Q: The target is a carboxymuconolactone decarboxylase-like domain-containing protein from Halomonadaceae: MTSERPKRIDATDIYHTTRAVRHCSLDPSIRCLAELRTSQINGGCDNCENLRVSEAEALGIDADKLRELARWADSDRFTARERAALAWCESFTHFRPVDARTRMMAINTFSPRELADLTLAIELTSTMSRVARHMDDDVRVG

The starting design is a 64-residue minibinder: MSEEERRKIADKFIEKARRALGPEYAPFIDYLAEFFDIIINSEEDDPDDVVDMVYELREKYRNR

Predicted structure:
Amino acid sequence: MTSERPKRIDATDIYHTTRAVRHCSLDPSIRCLAELRTSQINGGCDNCENLRVSEAEALGIDADKLRELARWADSDRFTARERAALAWCESFTHFRPVDARTRMMAINTFSPRELADLTLAIELTSTMSRVARHMDDDVRVG
Amino acid sequence: MSEEERRKIADKFIEKARRALGPEYAPFIDYLAEFFDIIINSEEDDPDDVVDMVYELREKYRNR
């Protein structure tokens, strides 16, 4: 039995549109962790998070890393490069100016193009999560 | 994928979202359309300015 969704945009549509509109040169694992953390911070779309967890598993990202991602700052499972990306996620997703330490970590870790790709991935993920969350307030997305 | 092809995908999604959300959400969908412009064009633009472009777009639509 197939389910009908005649006026809905679901998490799959959002995910595939995100991937289609921008070629991202950033390491897929870094991008995936950043997008997943951004989704966790925004909340409200379980299917959005599930799609990113599935991508992380397909990329071979360690399950322990995924389990500790919400507490990445207190975990020893993340490399300096991953920590720089995750700190960037926290600043942009919480609408805060990027503080000096976070900016220094970013510019010492990422090229300008990589940082642009990271910034756009974070913001796109936040914006599309908002679309998913607000489209079916009376009916759950996903 | 060419810029034109990516633009068509974005336009199709925006059209679908605008119909699904209705006119109350039109300013939000307009924001998203402009954000797609930044995403698509920034591969050819100076990447050093991307943070500022995103912040400026957010400010433009904050009080809609």

Where do they meet?

A: On a mostly helical surface of the target, which includes I9 to H23, F92 and F95, and the stretch from P112 to M135. Broadly, the binder's first helix lies against the target's N-terminal segment, its second along L120 to R130, and its third near F92 and A116. All structures and binding effects here are model predictions, not experimental findings.

Q: What do F35→Y in the second helix and V54→H in the third do together?

A: They are predicted to diminish binding sharply. In the starting design, F35 rests on the target's L120, E123 and L124, and V54 on its F92, T119 and E123. Both mutations add bulk and polarity, which may crowd this area, but the mutant has no reliable pose and neither can be blamed alone.

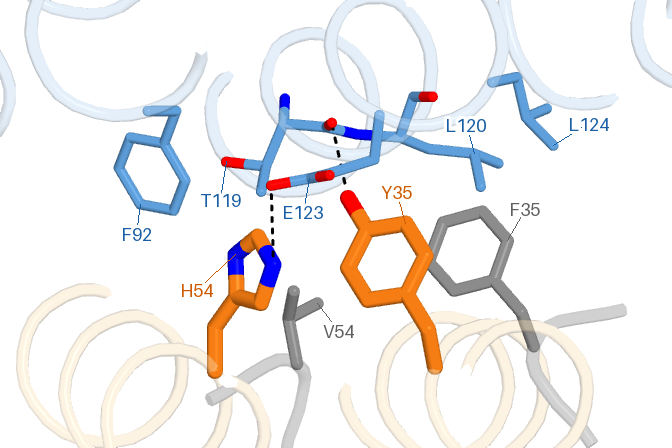
F35→Y and V54→H near the target's F92, T119, L120, E123 and L124, with old side chains in gray, new ones in orange and target residues in blue. Throughout, dashed lines are the polar contacts of just the one model drawn; the text follows the consensus of the predictions, so the two can differ.

Q: What about Y25→D, in the loop after the first helix?

A: Predicted binding is about the same. The tyrosine lies against the target's H134, whereas the aspartate forms a salt bridge with its R130. The pose shifts too: binder F13 gains contacts while L21, Y31 and F35 lose some. Gains and losses may cancel, and the starting design remains the incumbent.

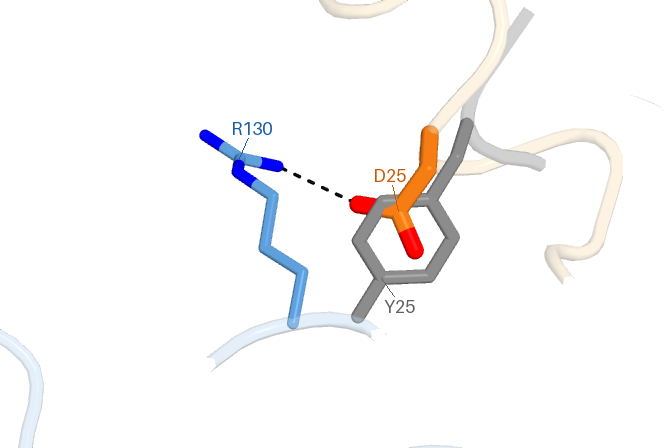
Y25→D beside the target's R130, with the old binder laid onto the new pose.

Q: And F28→H with R58→E?

A: That mutant is a far poorer predicted binder. Position 28, in the second helix, moves from the target's R130 to its H134. In the third helix, R58 hydrogen-bonds to the backbone of the target's F92 and forms a salt bridge with its E123. Glutamate loses both and puts a negative charge close to E123. Repulsion is a plausible cause, though the histidine may contribute.

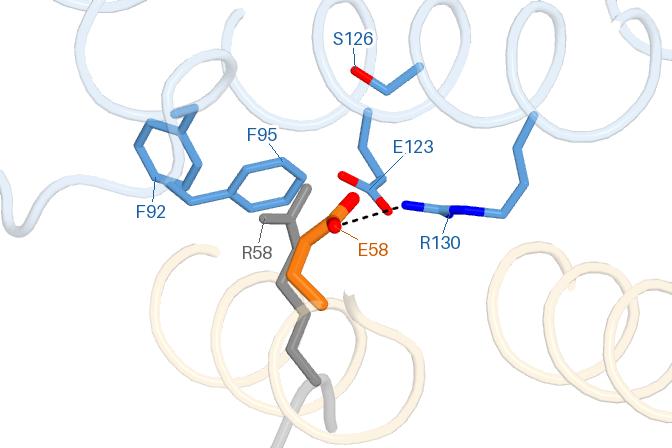
R58→E among the target's F92, F95, E123, S126 and R130.

Q: How does P47→E fare, at the start of the third helix?

A: It is predicted to bind worse. The proline sits against the target's P112, which the glutamate only grazes, and the pose shifts much as it does with Y25→D. Since that shift comes with no net cost there, the likelier cause is the loss of a compact ring that suits both a helix start and a nonpolar neighbor.

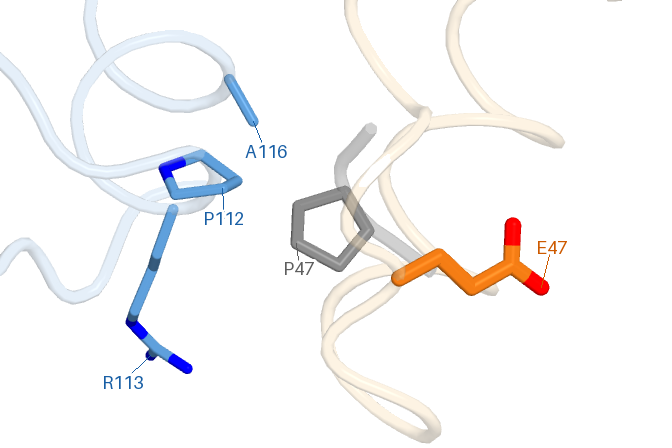
P47→E near the target's P112, R113 and A116.

Q: What happens with R58→A?

A: It is predicted to diminish binding greatly, and no dependable pose emerges. Alanine is too short to reach the target's F92, F95 or E123 and has no charge to offer. With no repulsion introduced, the result suggests that the arginine's own interactions help anchor the binder.

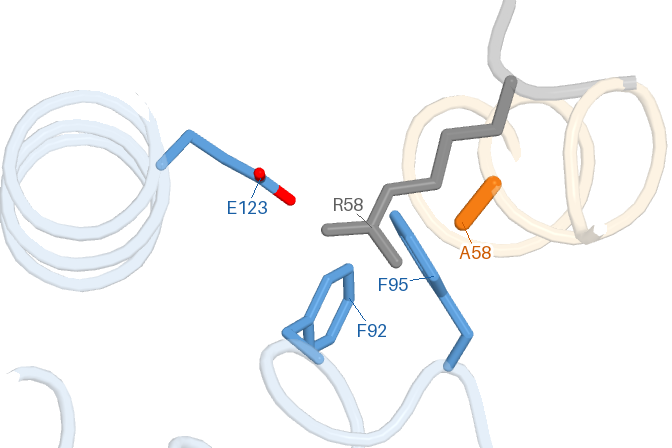
R58→A with the target's F92, F95 and E123.

Q: And Y55→R, also in the third helix?

A: This mutant is predicted to bind far better and becomes the incumbent. The tyrosine only brushes the target's F92, R96 and P97, and the arginine has no lasting target contact, so local contacts do not explain the gain. Elsewhere, binder A20, L21 and S42 pick up interactions with the target's I9, H134 and R113, respectively. Binder I39 and E43 lose polar links to the target's R22, and V51 leaves its W88. The effect may be indirect.

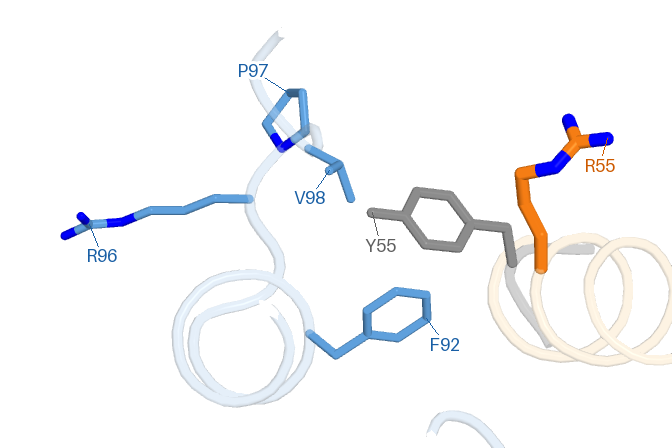
Y55→R near the target's F92, R96, P97 and V98.

Q: With R55 in place, what do M1→W and L21→A do?

A: They make a poorer predicted binder. At the binder's N-terminus, tryptophan keeps methionine's contact with the target's A20 and adds its H16. In the first helix, shrinking L21 exchanges contact with the target's H134 for M135, and neighboring binder A20 loses the target's I9. Thinner packing there could be the cost, but the two effects cannot be separated.

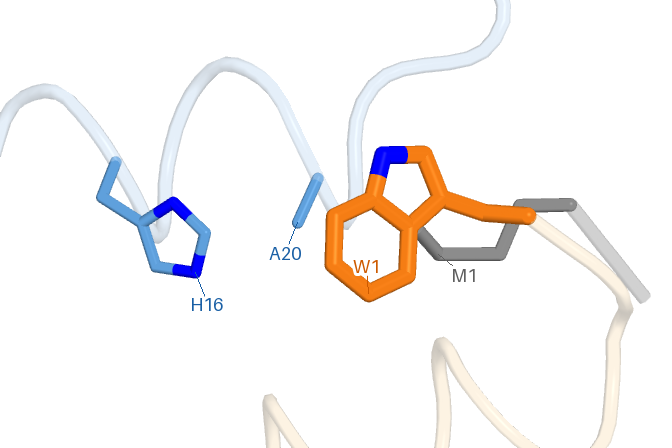
M1→W beside the target's H16 and A20.

Q: What comes of F35→P?

A: The mutant is predicted to bind much worse, with no trustworthy pose. Proline removes the ring that covers the target's L120, E123 and L124. It also lacks the backbone NH needed in the middle of a helix, so it probably distorts the binder's second helix.

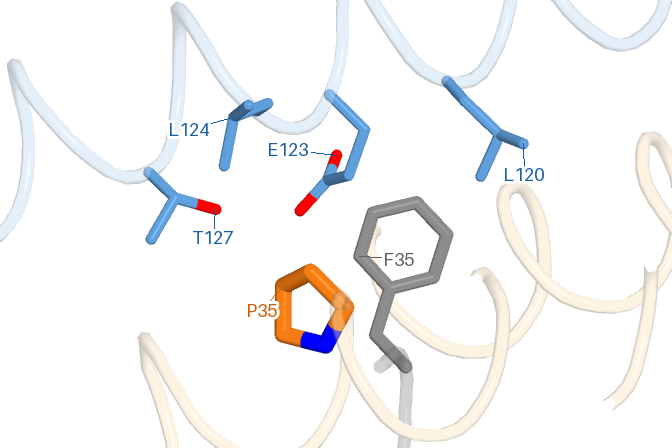
F35→P facing the target's L120, E123, L124 and T127.

Q: And F35→K?

A: Predicted binding is essentially unchanged, so the incumbent stays. Lysine gives up the target's two leucines but forms a salt bridge with its E123 and a hydrogen bond to its T127, while binder I39 gains contact with the target's L120. Polar interactions seem able to stand in for the aromatic packing.

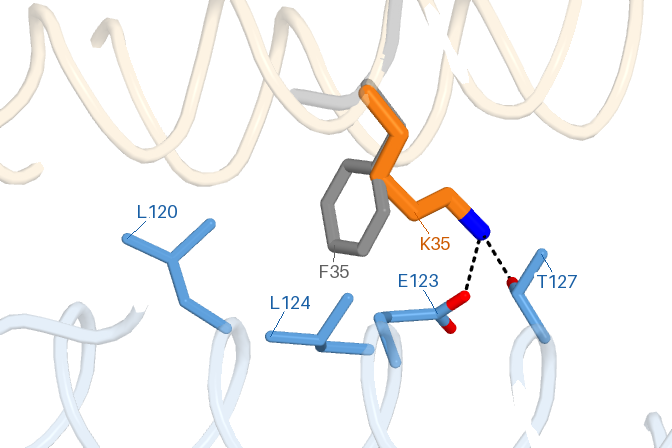
F35→K with the target's L120, E123, L124 and T127.

Q: What about F28→L with E43→Q?

A: The pair is predicted to boost binding, and both mutations pass into the new incumbent. Leucine keeps the ring's contacts with the target's R130 and V131 but lets go of its T127. At the end of the second helix, glutamine hydrogen-bonds to the target's H23 just as glutamate does, and binder I39 gains the target's L120. A better fit at 28 or the loss of a negative charge might help, but the contacts single out neither.

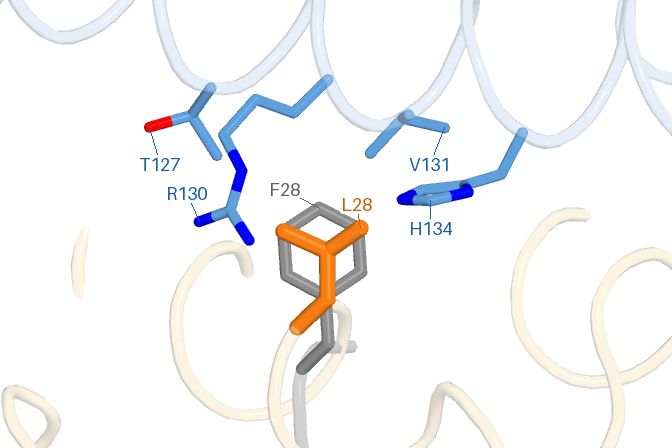
F28→L against the target's T127, R130, V131 and H134.

Q: How do Y31→H in the second helix and R62→I near the C-terminus fare?

A: Together they are predicted to diminish binding. Y31 hydrogen-bonds to the target's E123 and leans on its T127. The shorter histidine loses that bond and only skims the target's T127 and R130. Isoleucine at 62 touches the target's F95 as arginine does. The lost hydrogen bond is the more visible suspect, although position 62 also gives up a charge.

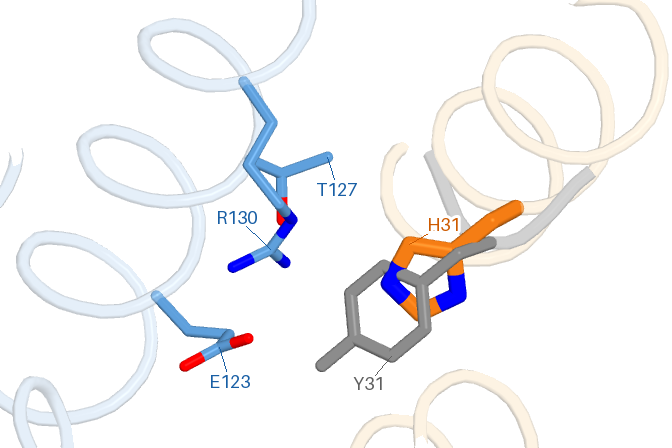
Y31→H near the target's E123, T127 and R130.

Q: And F35→L with I39→V, a helical turn apart?

A: This is a better predicted binder, and it takes over as incumbent with both mutations. Leucine at 35 keeps the target's E123 and L124 and trades its L120 for T127. Valine at 39 stays on the target's L120 while releasing its V21 and L124. Smaller nonpolar side chains may let the helix settle more comfortably, though the credit belongs to the pair.

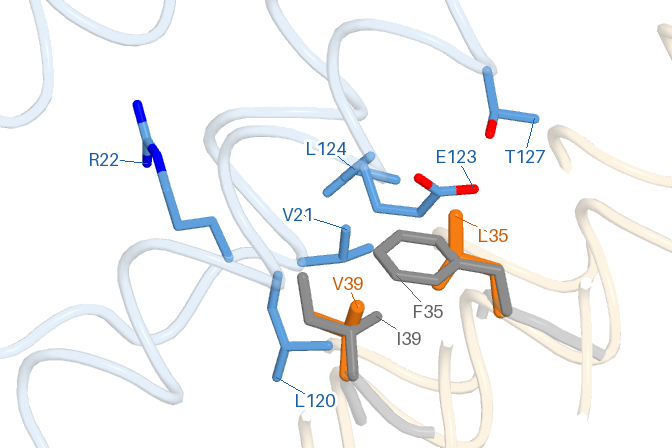
F35→L and I39→V among the target's V21, R22, L120, E123, L124 and T127.

Q: What do I9→V and K16→R do in the first helix?

A: They leave predicted binding about where it is, and neither is kept. Binder position 9 switches from the target's A20 to its T17. Arginine at 16 repeats what lysine does, lying along the target's I9 and forming a salt bridge with its D13. Both mutations preserve the side chain's character, which fits the outcome.

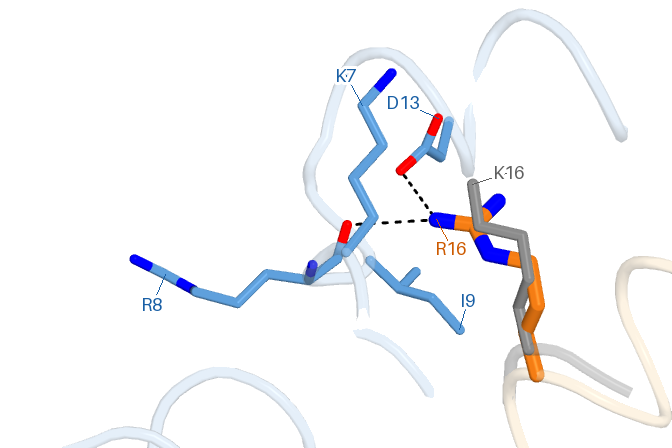
K16→R near the target's K7, R8, I9 and D13.

Q: What about V51→I in the third helix?

A: It is predicted to bind about as well as the incumbent, which stays. Valine makes only glancing contact with the target's F92 and T119, whereas isoleucine settles against its L115, A116 and T119. There appears to be room for the extra carbon, but the added contact brings no clear benefit.

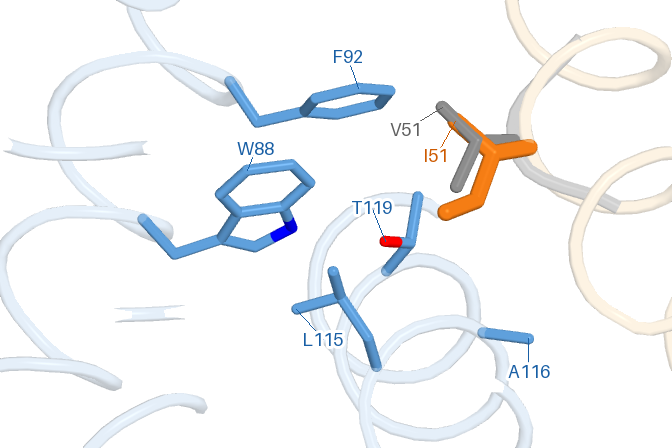
V51→I with the target's W88, F92, L115, A116 and T119.

Q: And Y31→H combined with R55→E?

A: The mutant is a poorer predicted binder and is set aside. Histidine again loses the hydrogen bond to the target's E123. Glutamate at 55 gains one to the backbone of the target's V98, a residue the arginine scarcely reaches. The pose shifts, and binder F13 loses the target's I9, D13 and M128, though L21 and L35 gain contacts. Both mutants carrying H31 are predicted to bind worse, which points toward the tyrosine without isolating it.

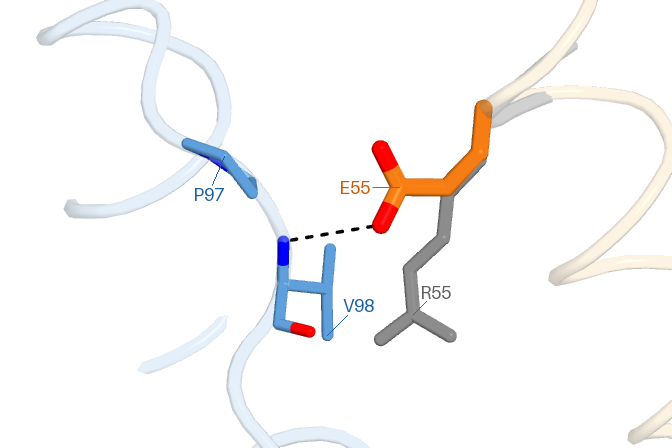
R55→E near the target's P97 and V98, with the old binder laid onto the new pose.

Q: What does Y25→N do?

A: It has no clear effect on predicted binding and is not kept. Asparagine stays against the target's H134 and adds a hydrogen bond to it, perhaps making up for the lost ring. As with aspartate, this loop position seems to tolerate a small polar residue.

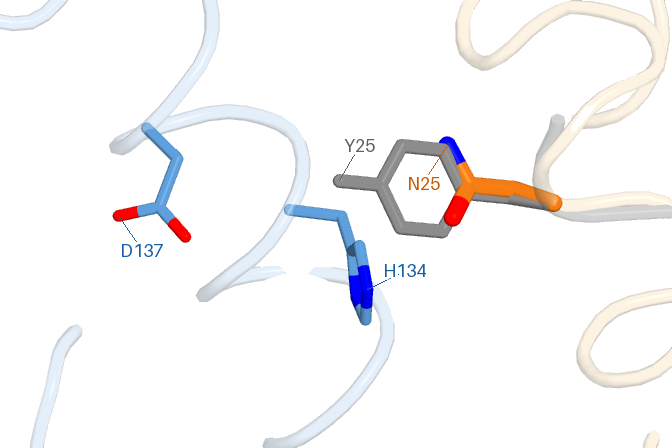
Y25→N beside the target's H134 and D137.

Q: Which design is best overall?

A: The one carrying F28→L, F35→L, I39→V, E43→Q and Y55→R. It is predicted to bind far better than the starting design, and its interface is modelled with confidence. Its sequence is: MSEEERRKIADKFIEKARRALGPEYAPLIDYLAELFDIVINSQEDDPDDVVDMVRELREKYRNR

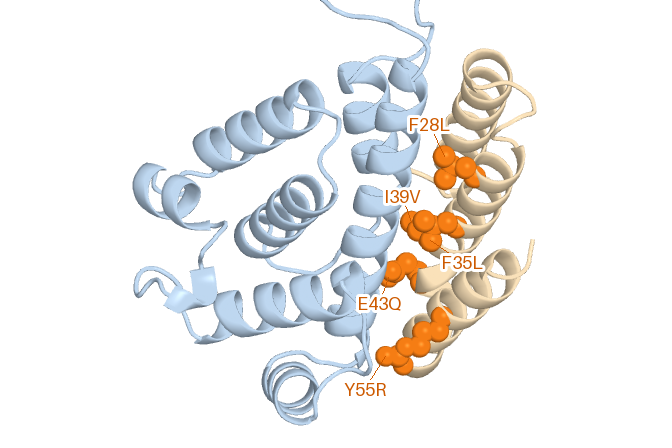
The final complex, with the target in pale blue, the binder in pale orange and the side chains that differ from the start as orange spheres.

Q: So what does this target want from a binder?

A: The predictions favor polar partners for the target's E123, surrounded by nonpolar packing. Binder R58 has the strongest support, with a long, positive side chain that reaches both E123 and the backbone of the target's F92. Binder Y31 supplies a hydrogen bond to E123, and P47 gives a compact contact with the target's P112.

Along the target's L120 to V131, they favor moderate aliphatic side chains at binder positions 28, 35 and 39, along with Q43 beside the target's H23, though this evidence comes from pairs. Binder F13, L32, F36 and V50 also contribute nonpolar contacts but are never varied. Arginine is favored over tyrosine at 55 for reasons the contacts leave open. Positions 9, 16, 25 and 51 tolerate the mutations tried, and 35 accepts lysine in place of phenylalanine.

The predictions argue against removing the arginine at 58, putting proline at 35 or putting glutamate at 47. They also caution against histidine at 31, Y35 with H54, and W1 with A21. An added contact or hydrogen bond does not by itself make a better predicted binder.